Scientist: The site on our target, the Tetratrico peptide repeat group 5 domain-containing protein from Ilumatobacter, is a largely nonpolar helical surface with scattered charges. How does a minibinder cover the greasy parts while accommodating the polar ones?

The target sequence is: MNVVDTEIAELRSEVERNPNDSFLRCNLAQLLASVGDHQAAMLHLGAAMQHARGPVAAGCVVAAIRIVTDDYARLWQLPAPSPDVALLSA

The starting binder is: SSELEEFDEEEIEAAKELMEEAEEANPDELEKIFESLSDEDLSEIFDILQYIYSELREEYEEEEEEN

The two are predicted to dock like this:
């Protein structure tokens, strides 16, 4: 936890110095997602996509898919619980 | 309420199918598939994902309100 928080702080500082470096933002977003801060991660990916090209842009999309998939599964519960299971869990 | 509800169940179902395909793909295959796309296509896909994420966040906030 403290190691990841330190890496996040370092990457934030690098992004502040190089705001158009999409590779840095993508890396920062991946770390933020790893600690559950999906909102901040998506914000950095959006900014990264402003300048991202080729493999960096592809990496941003892959990272976004993983973030949205994680929230989607938690909210929508894929697969949906069956009626019999819901009855027993009461 | 809001102006339009054009982002309805069809958009959510398309996102579900995309997410399912992405989870089933090998990570290396997924990256290569997206690397073969144009920057314009990648940007369009990202905009859709960002929009879906915003919709999911709004549902999150409504659920927390109930609890």

Colleague: We can compare each round of binder swaps with the best design so far, the reference. All structures and outcomes here are computed predictions, unverified by measurement.

Scientist: We begin with M19N, F46L and Y60F. M19 touches target V68 and T69; F46 meets target M42, L45, G46, M49 and A64; Y60 meets target R74 and L75. Is the variant predicted to bind less well?

Colleague: Yes, predicted binding is weaker, so the reference stands. The binder shifts, L46 keeps only target L45 and M49, N19 loses target V68, and F60 loses a hydrogen bond to target R74. Any of these could contribute.

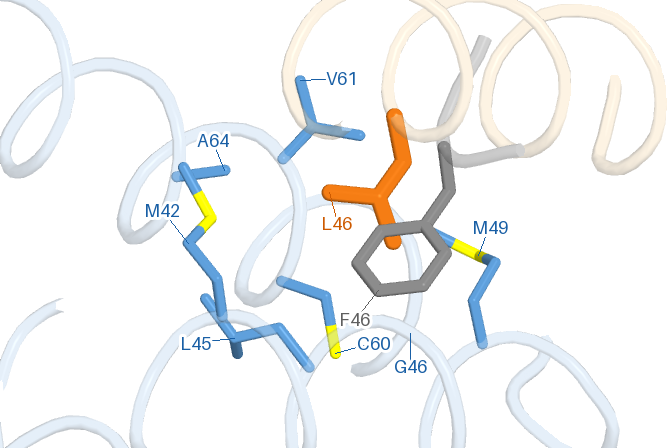
F46L is shown near target M42, L45 and M49, with the old side chain gray, the new orange and target residues blue. The close-ups each come from a single predicted structure, whose polar contacts are dashed; the text counts only contacts that most of the models share.

Scientist: Evaluate A25M, F34L and E55M. Only F34, in helix 2, has steady contacts, with target A58, V61, V62 and I65.

Colleague: Predicted affinity increases, and all three are kept. L34 rests on target A58 and V61, while binder L18 gains target I65. Repacking may help, but no swap is isolated.

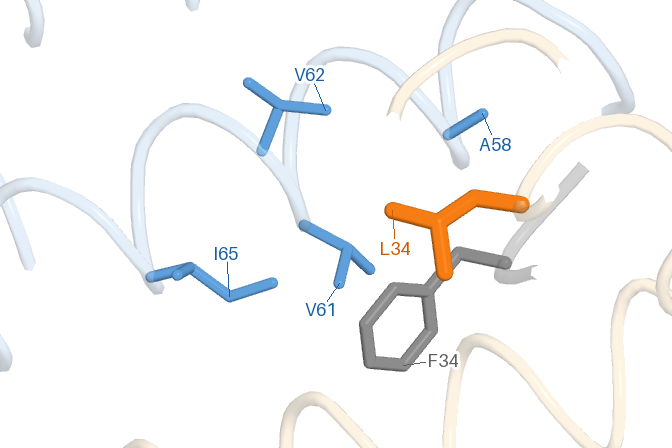
F34L is shown with target A58, V61, V62 and I65.

Scientist: Your verdict on M19V, F46W and L56E? M19 touches target V68, F46 the target's M42 patch, and L56 target Y72 and L75.

Colleague: Neither help nor hindrance to predicted binding, so none is kept. W46 covers the same patch, suggesting room for a larger ring. V19 meets target T69 instead, and E56 retains only target Y72.

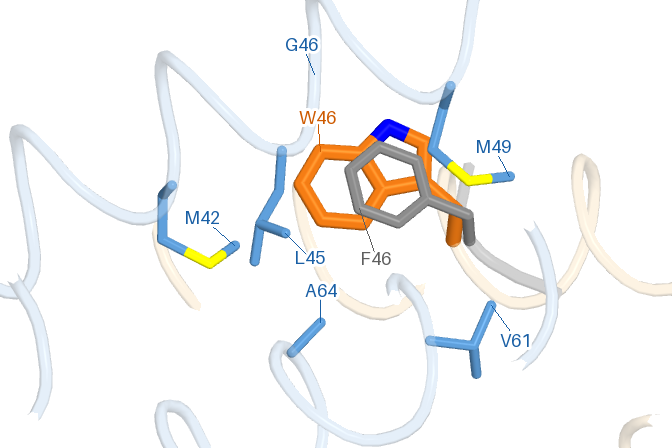
F46W is shown with target M42, L45, M49 and A64.

Scientist: How do K16L and E63I look? K16 grazes target Y72, and E63 grazes target L75.

Colleague: Promising: modelled binding improves, and both carry forward. L16 settles against target Y72, I63 brushes target L75 and V85, and binder M19 gains target T69. Nonpolar side chains may suit these neighbours better than charges.

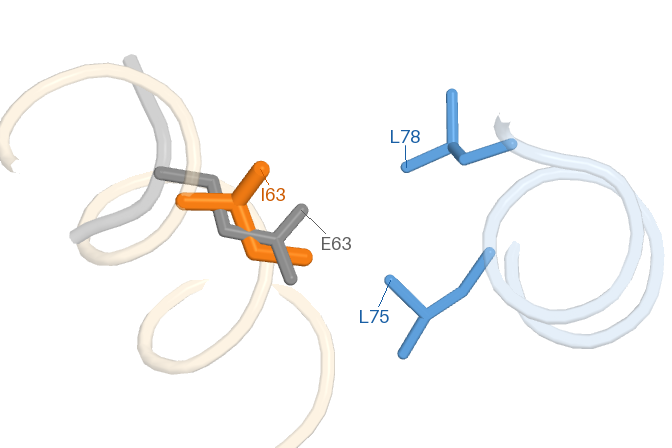
E63I is shown near target L75 and L78, with the old binder overlaid on the new pose.

Scientist: Do L34M and I63M make modelled binding tighter or looser? L34 contacts target A58, V61 and V62; I63 skims target L75 and V85.

Colleague: Neither; predicted binding is similar, and the reference stays. M34 trades target V61 for I65, plausibly an even exchange, while M63 has no lasting contact.

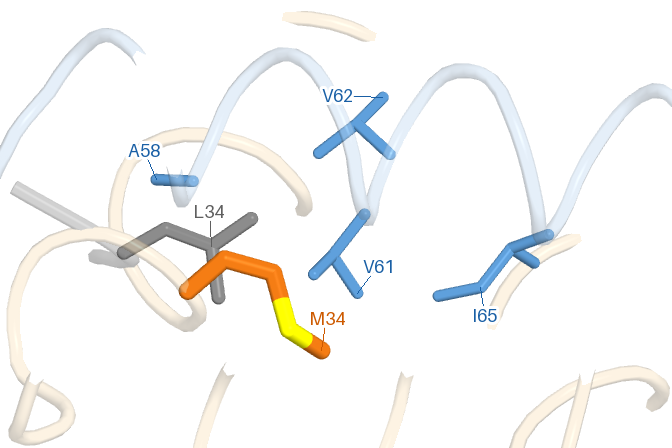
L34M is shown with target A58, V61, V62 and I65.

Scientist: Sort L34E with E35Y: predicted stronger, weaker or unchanged? L34 occupies that same patch, and E35 touches target P55.

Colleague: A much weaker binder is predicted, so both are dropped. The pose moves, E34 keeps only target A58, and Y35 finds no steady partner. Putting a carboxylate beside valines is probably costly, though E35Y may share the blame.

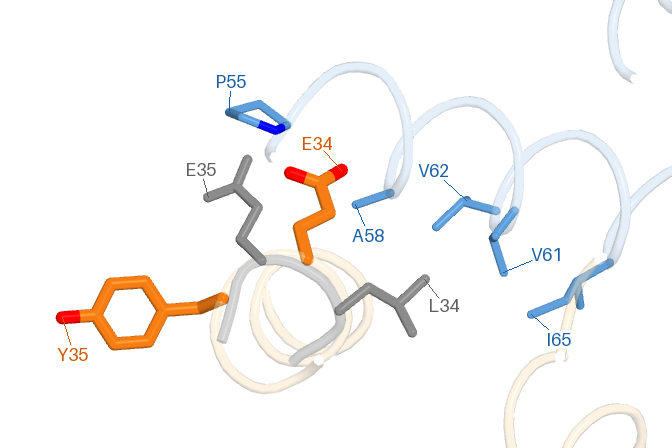
L34E and E35Y are shown with target P55, A58, V61 and V62.

Scientist: Is the E66N variant expected to bind less well? E66, near the binder's end, has no steady target contact.

Colleague: No, comparable binding is predicted, and the reference stays. N66 makes no steady contact either, which probably explains it.

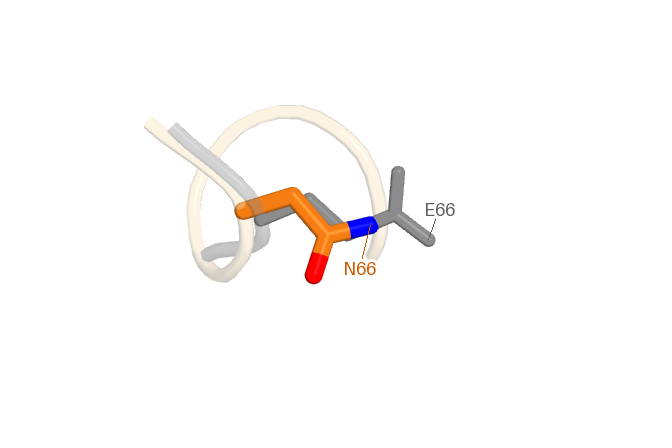
E66N is shown with the old binder overlaid on the new pose and no target residue close enough to draw.

Scientist: Evaluate L49R. L49, in helix 3, lies against target A64 and I65.

Colleague: Predicted affinity decreases sharply, so leucine stays. No reliable bound arrangement emerges. Presumably this nonpolar spot cannot accommodate a long, charged side chain.

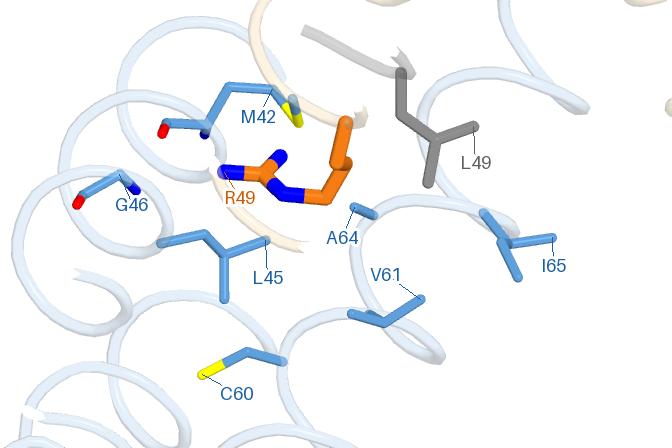
L49R is overlaid on the earlier design's pose, near target A64 and I65.

Scientist: Your verdict on E23K, L42R and F46T? E23 touches target T69, L42 target A57, A58 and V61, and F46 the target's M42 patch.

Colleague: Neither help nor hindrance is predicted, and none is kept. K23 and R42 preserve those contacts, R42 adding target G54, while T46 retains only target M49. Gains elsewhere may compensate, including a hydrogen bond from binder Q50 to the target's M42 backbone.

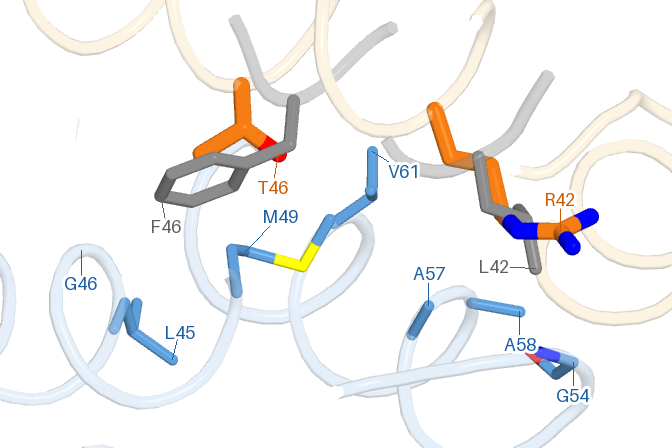
L42R and F46T are shown with target M49, G54, A57, A58 and V61.

Scientist: How does P27D look? P27, in helix 2, just reaches target R66.

Colleague: Promising: computed binding improves, giving a new reference. D27 lies against target V62 and forms a salt bridge with target R66, which also hydrogen-bonds to the backbone of binder A22 and M25. The acid probably positions that arginine for the whole network.

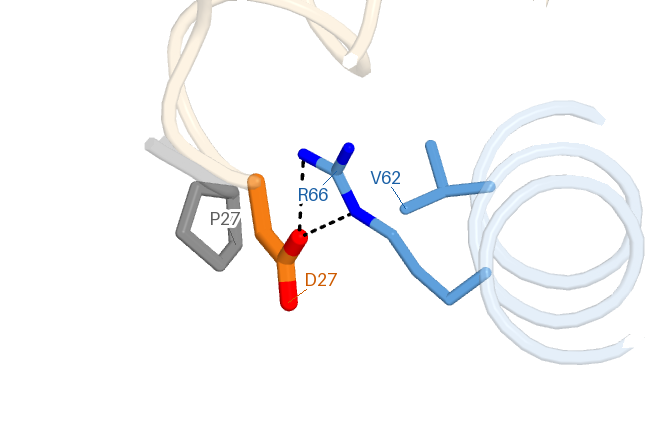
P27D is shown with target V62 and R66.

Scientist: Is the prediction tighter or looser with L49G, Y53Q and L56S? L49 meets target A64 and I65; Y53 meets target H38, Q39, M42, I67 and V68; L56 meets target D71 and Y72.

Colleague: Looser, by prediction, so the reference holds. The binder shifts, and G49 and S56 merely graze the target. Q53 touches target M42 and V68 and hydrogen-bonds to target D71, apparently too little to offset the lost packing.

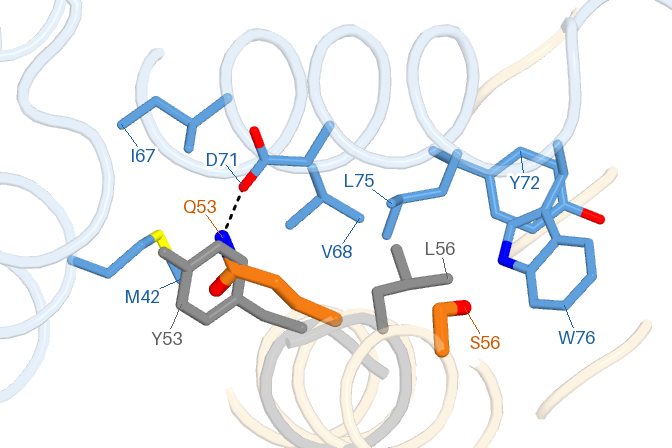
Y53Q and L56S are shown with target M42, V68, D71 and Y72.

Scientist: Which bin for L56I: predicted stronger, weaker or unchanged? L56 sits against target D71 and Y72.

Colleague: No change is predicted, and it is not adopted this round. I56 keeps both contacts and adds target L75; the two isomers seem interchangeable here.

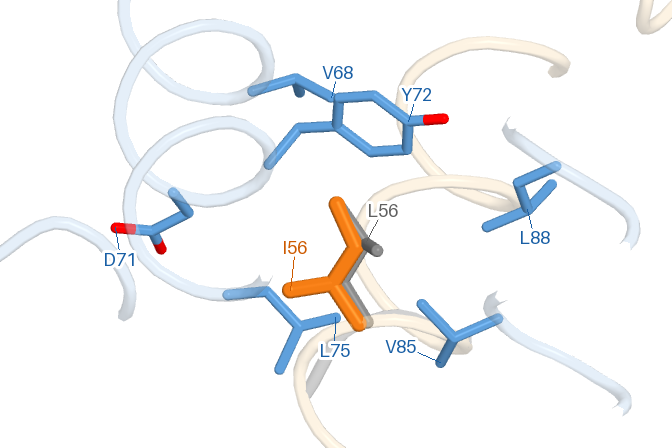
L56I is shown with target D71, Y72 and L75.

Scientist: Are E3Y and E31G expected to weaken binding? E3 has no steady contact, and E31 skims target P55, A58, G59 and V62.

Colleague: No, similar binding is expected, and neither is kept. Y3 finds no partner and G31 brushes target A58 and V62, so both positions seem peripheral.

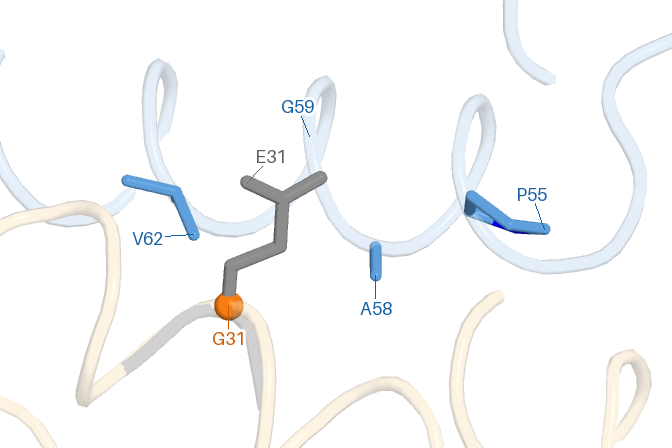
E31G is shown with target P55, A58, G59 and V62.

Scientist: Evaluate L30Y, D39Q and F46N. L30 touches target V62 and I65; D39 meets target R53 and hydrogen-bonds to the target's G54 backbone; F46 covers the target's M42 patch.

Colleague: Predicted affinity falls steeply, and all are discarded. Y30 keeps its partners, binder Q39 bonds to the target's A52 backbone instead, and N46 retains only target M49. Lost ring packing may matter, but the F46T variant tolerates that, so the other swaps may contribute.

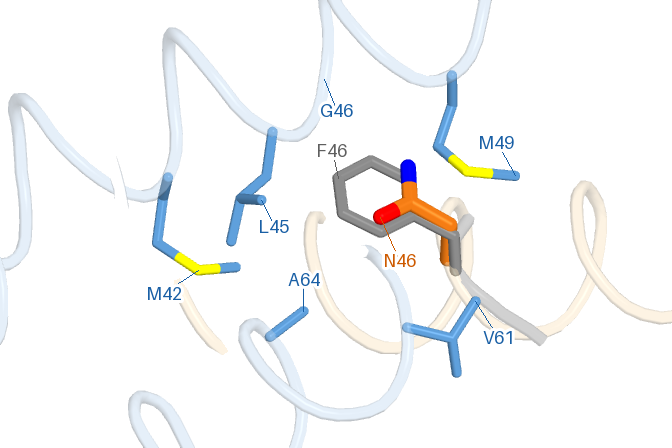
F46N is shown with target M42, L45, M49 and A64.

Scientist: Your verdict on L49R in the current reference, where L49 still touches target A64 and I65?

Colleague: A severe hindrance to predicted binding, and again rejected. No dependable pose emerges, consistent with the cost of burying a charge.

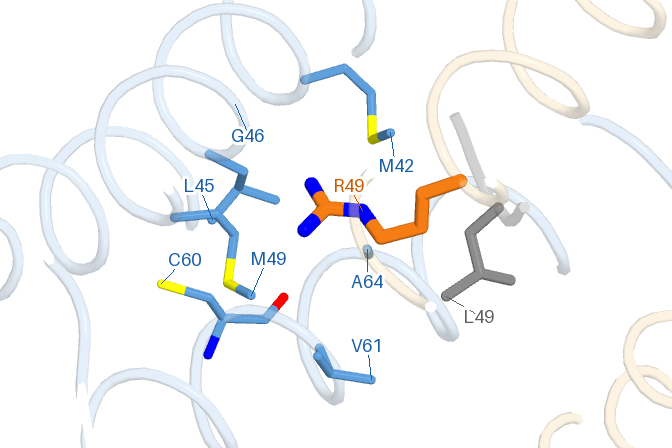
L49R is overlaid on the earlier design's pose, near target M42, V61 and A64.

Scientist: How do Y53R, L56I and Y60A look? Y53 contacts target H38, Q39, M42, I67 and V68, and L56 target D71 and Y72. Y60 lies on target L75 and L78, hydrogen-bonding to the target backbone at D71 and L75.

Colleague: Promising: predicted binding improves, and all three carry forward. Binder R53 touches target H38, M42 and V68, hydrogen-bonds to target Q39 and forms a salt bridge with target D71. I56 adds target L75, while A60 makes only glancing contact. Since L56I alone is neutral, the salt bridge is a plausible cause, but Y60A's part cannot be separated.

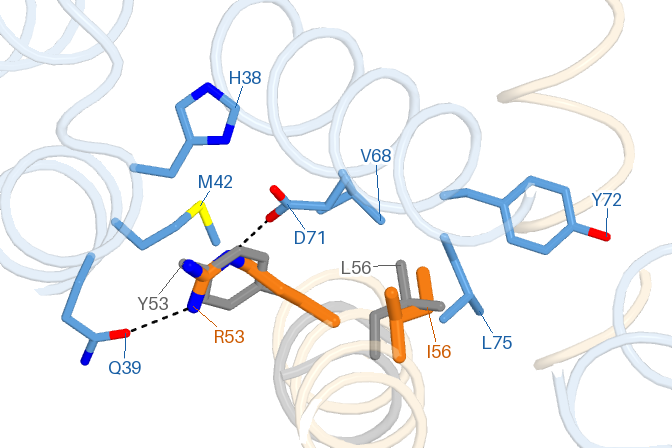
Y53R and L56I are shown with target Q39, D71, Y72 and L75.

Scientist: Is modelled binding tighter or looser with L30Y and I52L? L30 touches target V62 and I65, and I52 target V68.

Colleague: Looser, by prediction, so neither stays. Y30 keeps its partners, L52 only grazes target V68, and binder L18 loses target I65. That loss occurs in both L30Y variants, hinting at crowding, though neither isolates the tyrosine.

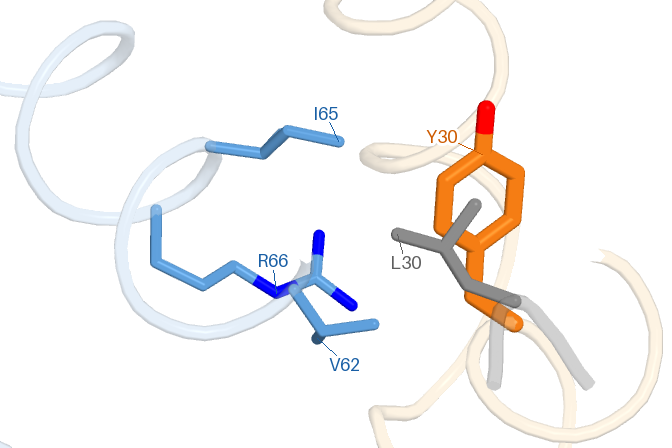
L30Y is shown with target V62, I65 and R66.

Scientist: Which design is best overall?

Colleague: The one carrying K16L, A25M, P27D, F34L, Y53R, E55M, L56I, Y60A and E63I. It is predicted to bind far better than the start, with a confidently modelled interface.

Its sequence is: SSELEEFDEEEIEAALELMEEAEEMNDDELEKILESLSDEDLSEIFDILQYIRSMIREEAEEIEEEN

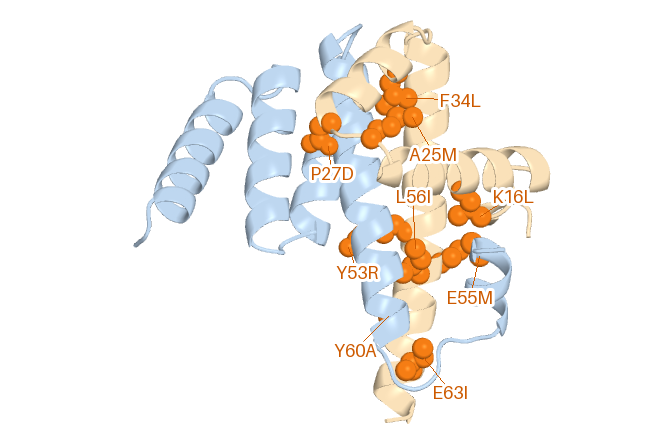
The final complex is shown with the target pale blue, the binder pale orange and side chains differing from the start as orange spheres.

Scientist: So what does this target want from a binder?

Colleague: The predictions favor a nonpolar centre flanked by matched charges. Binder L30, L34, L42, F46 and L49 cover the target surface around M42, V61, V62 and I65, with binder L16, I52 and I56 extending the packing. Binder D27 pairs with target R66, and binder R53 with target D71, though only the first benefit is isolated.

On the binder, methionine at 34, arginine at 42, and tryptophan or threonine at 46 appear tolerated in their combinations. The predictions argue most clearly against arginine at 49. Less certainly, because the swaps come in groups, they disfavor glutamate at 34, tyrosine at 30, leucine or asparagine at 46, and shrinking 49, 53 and 56 together.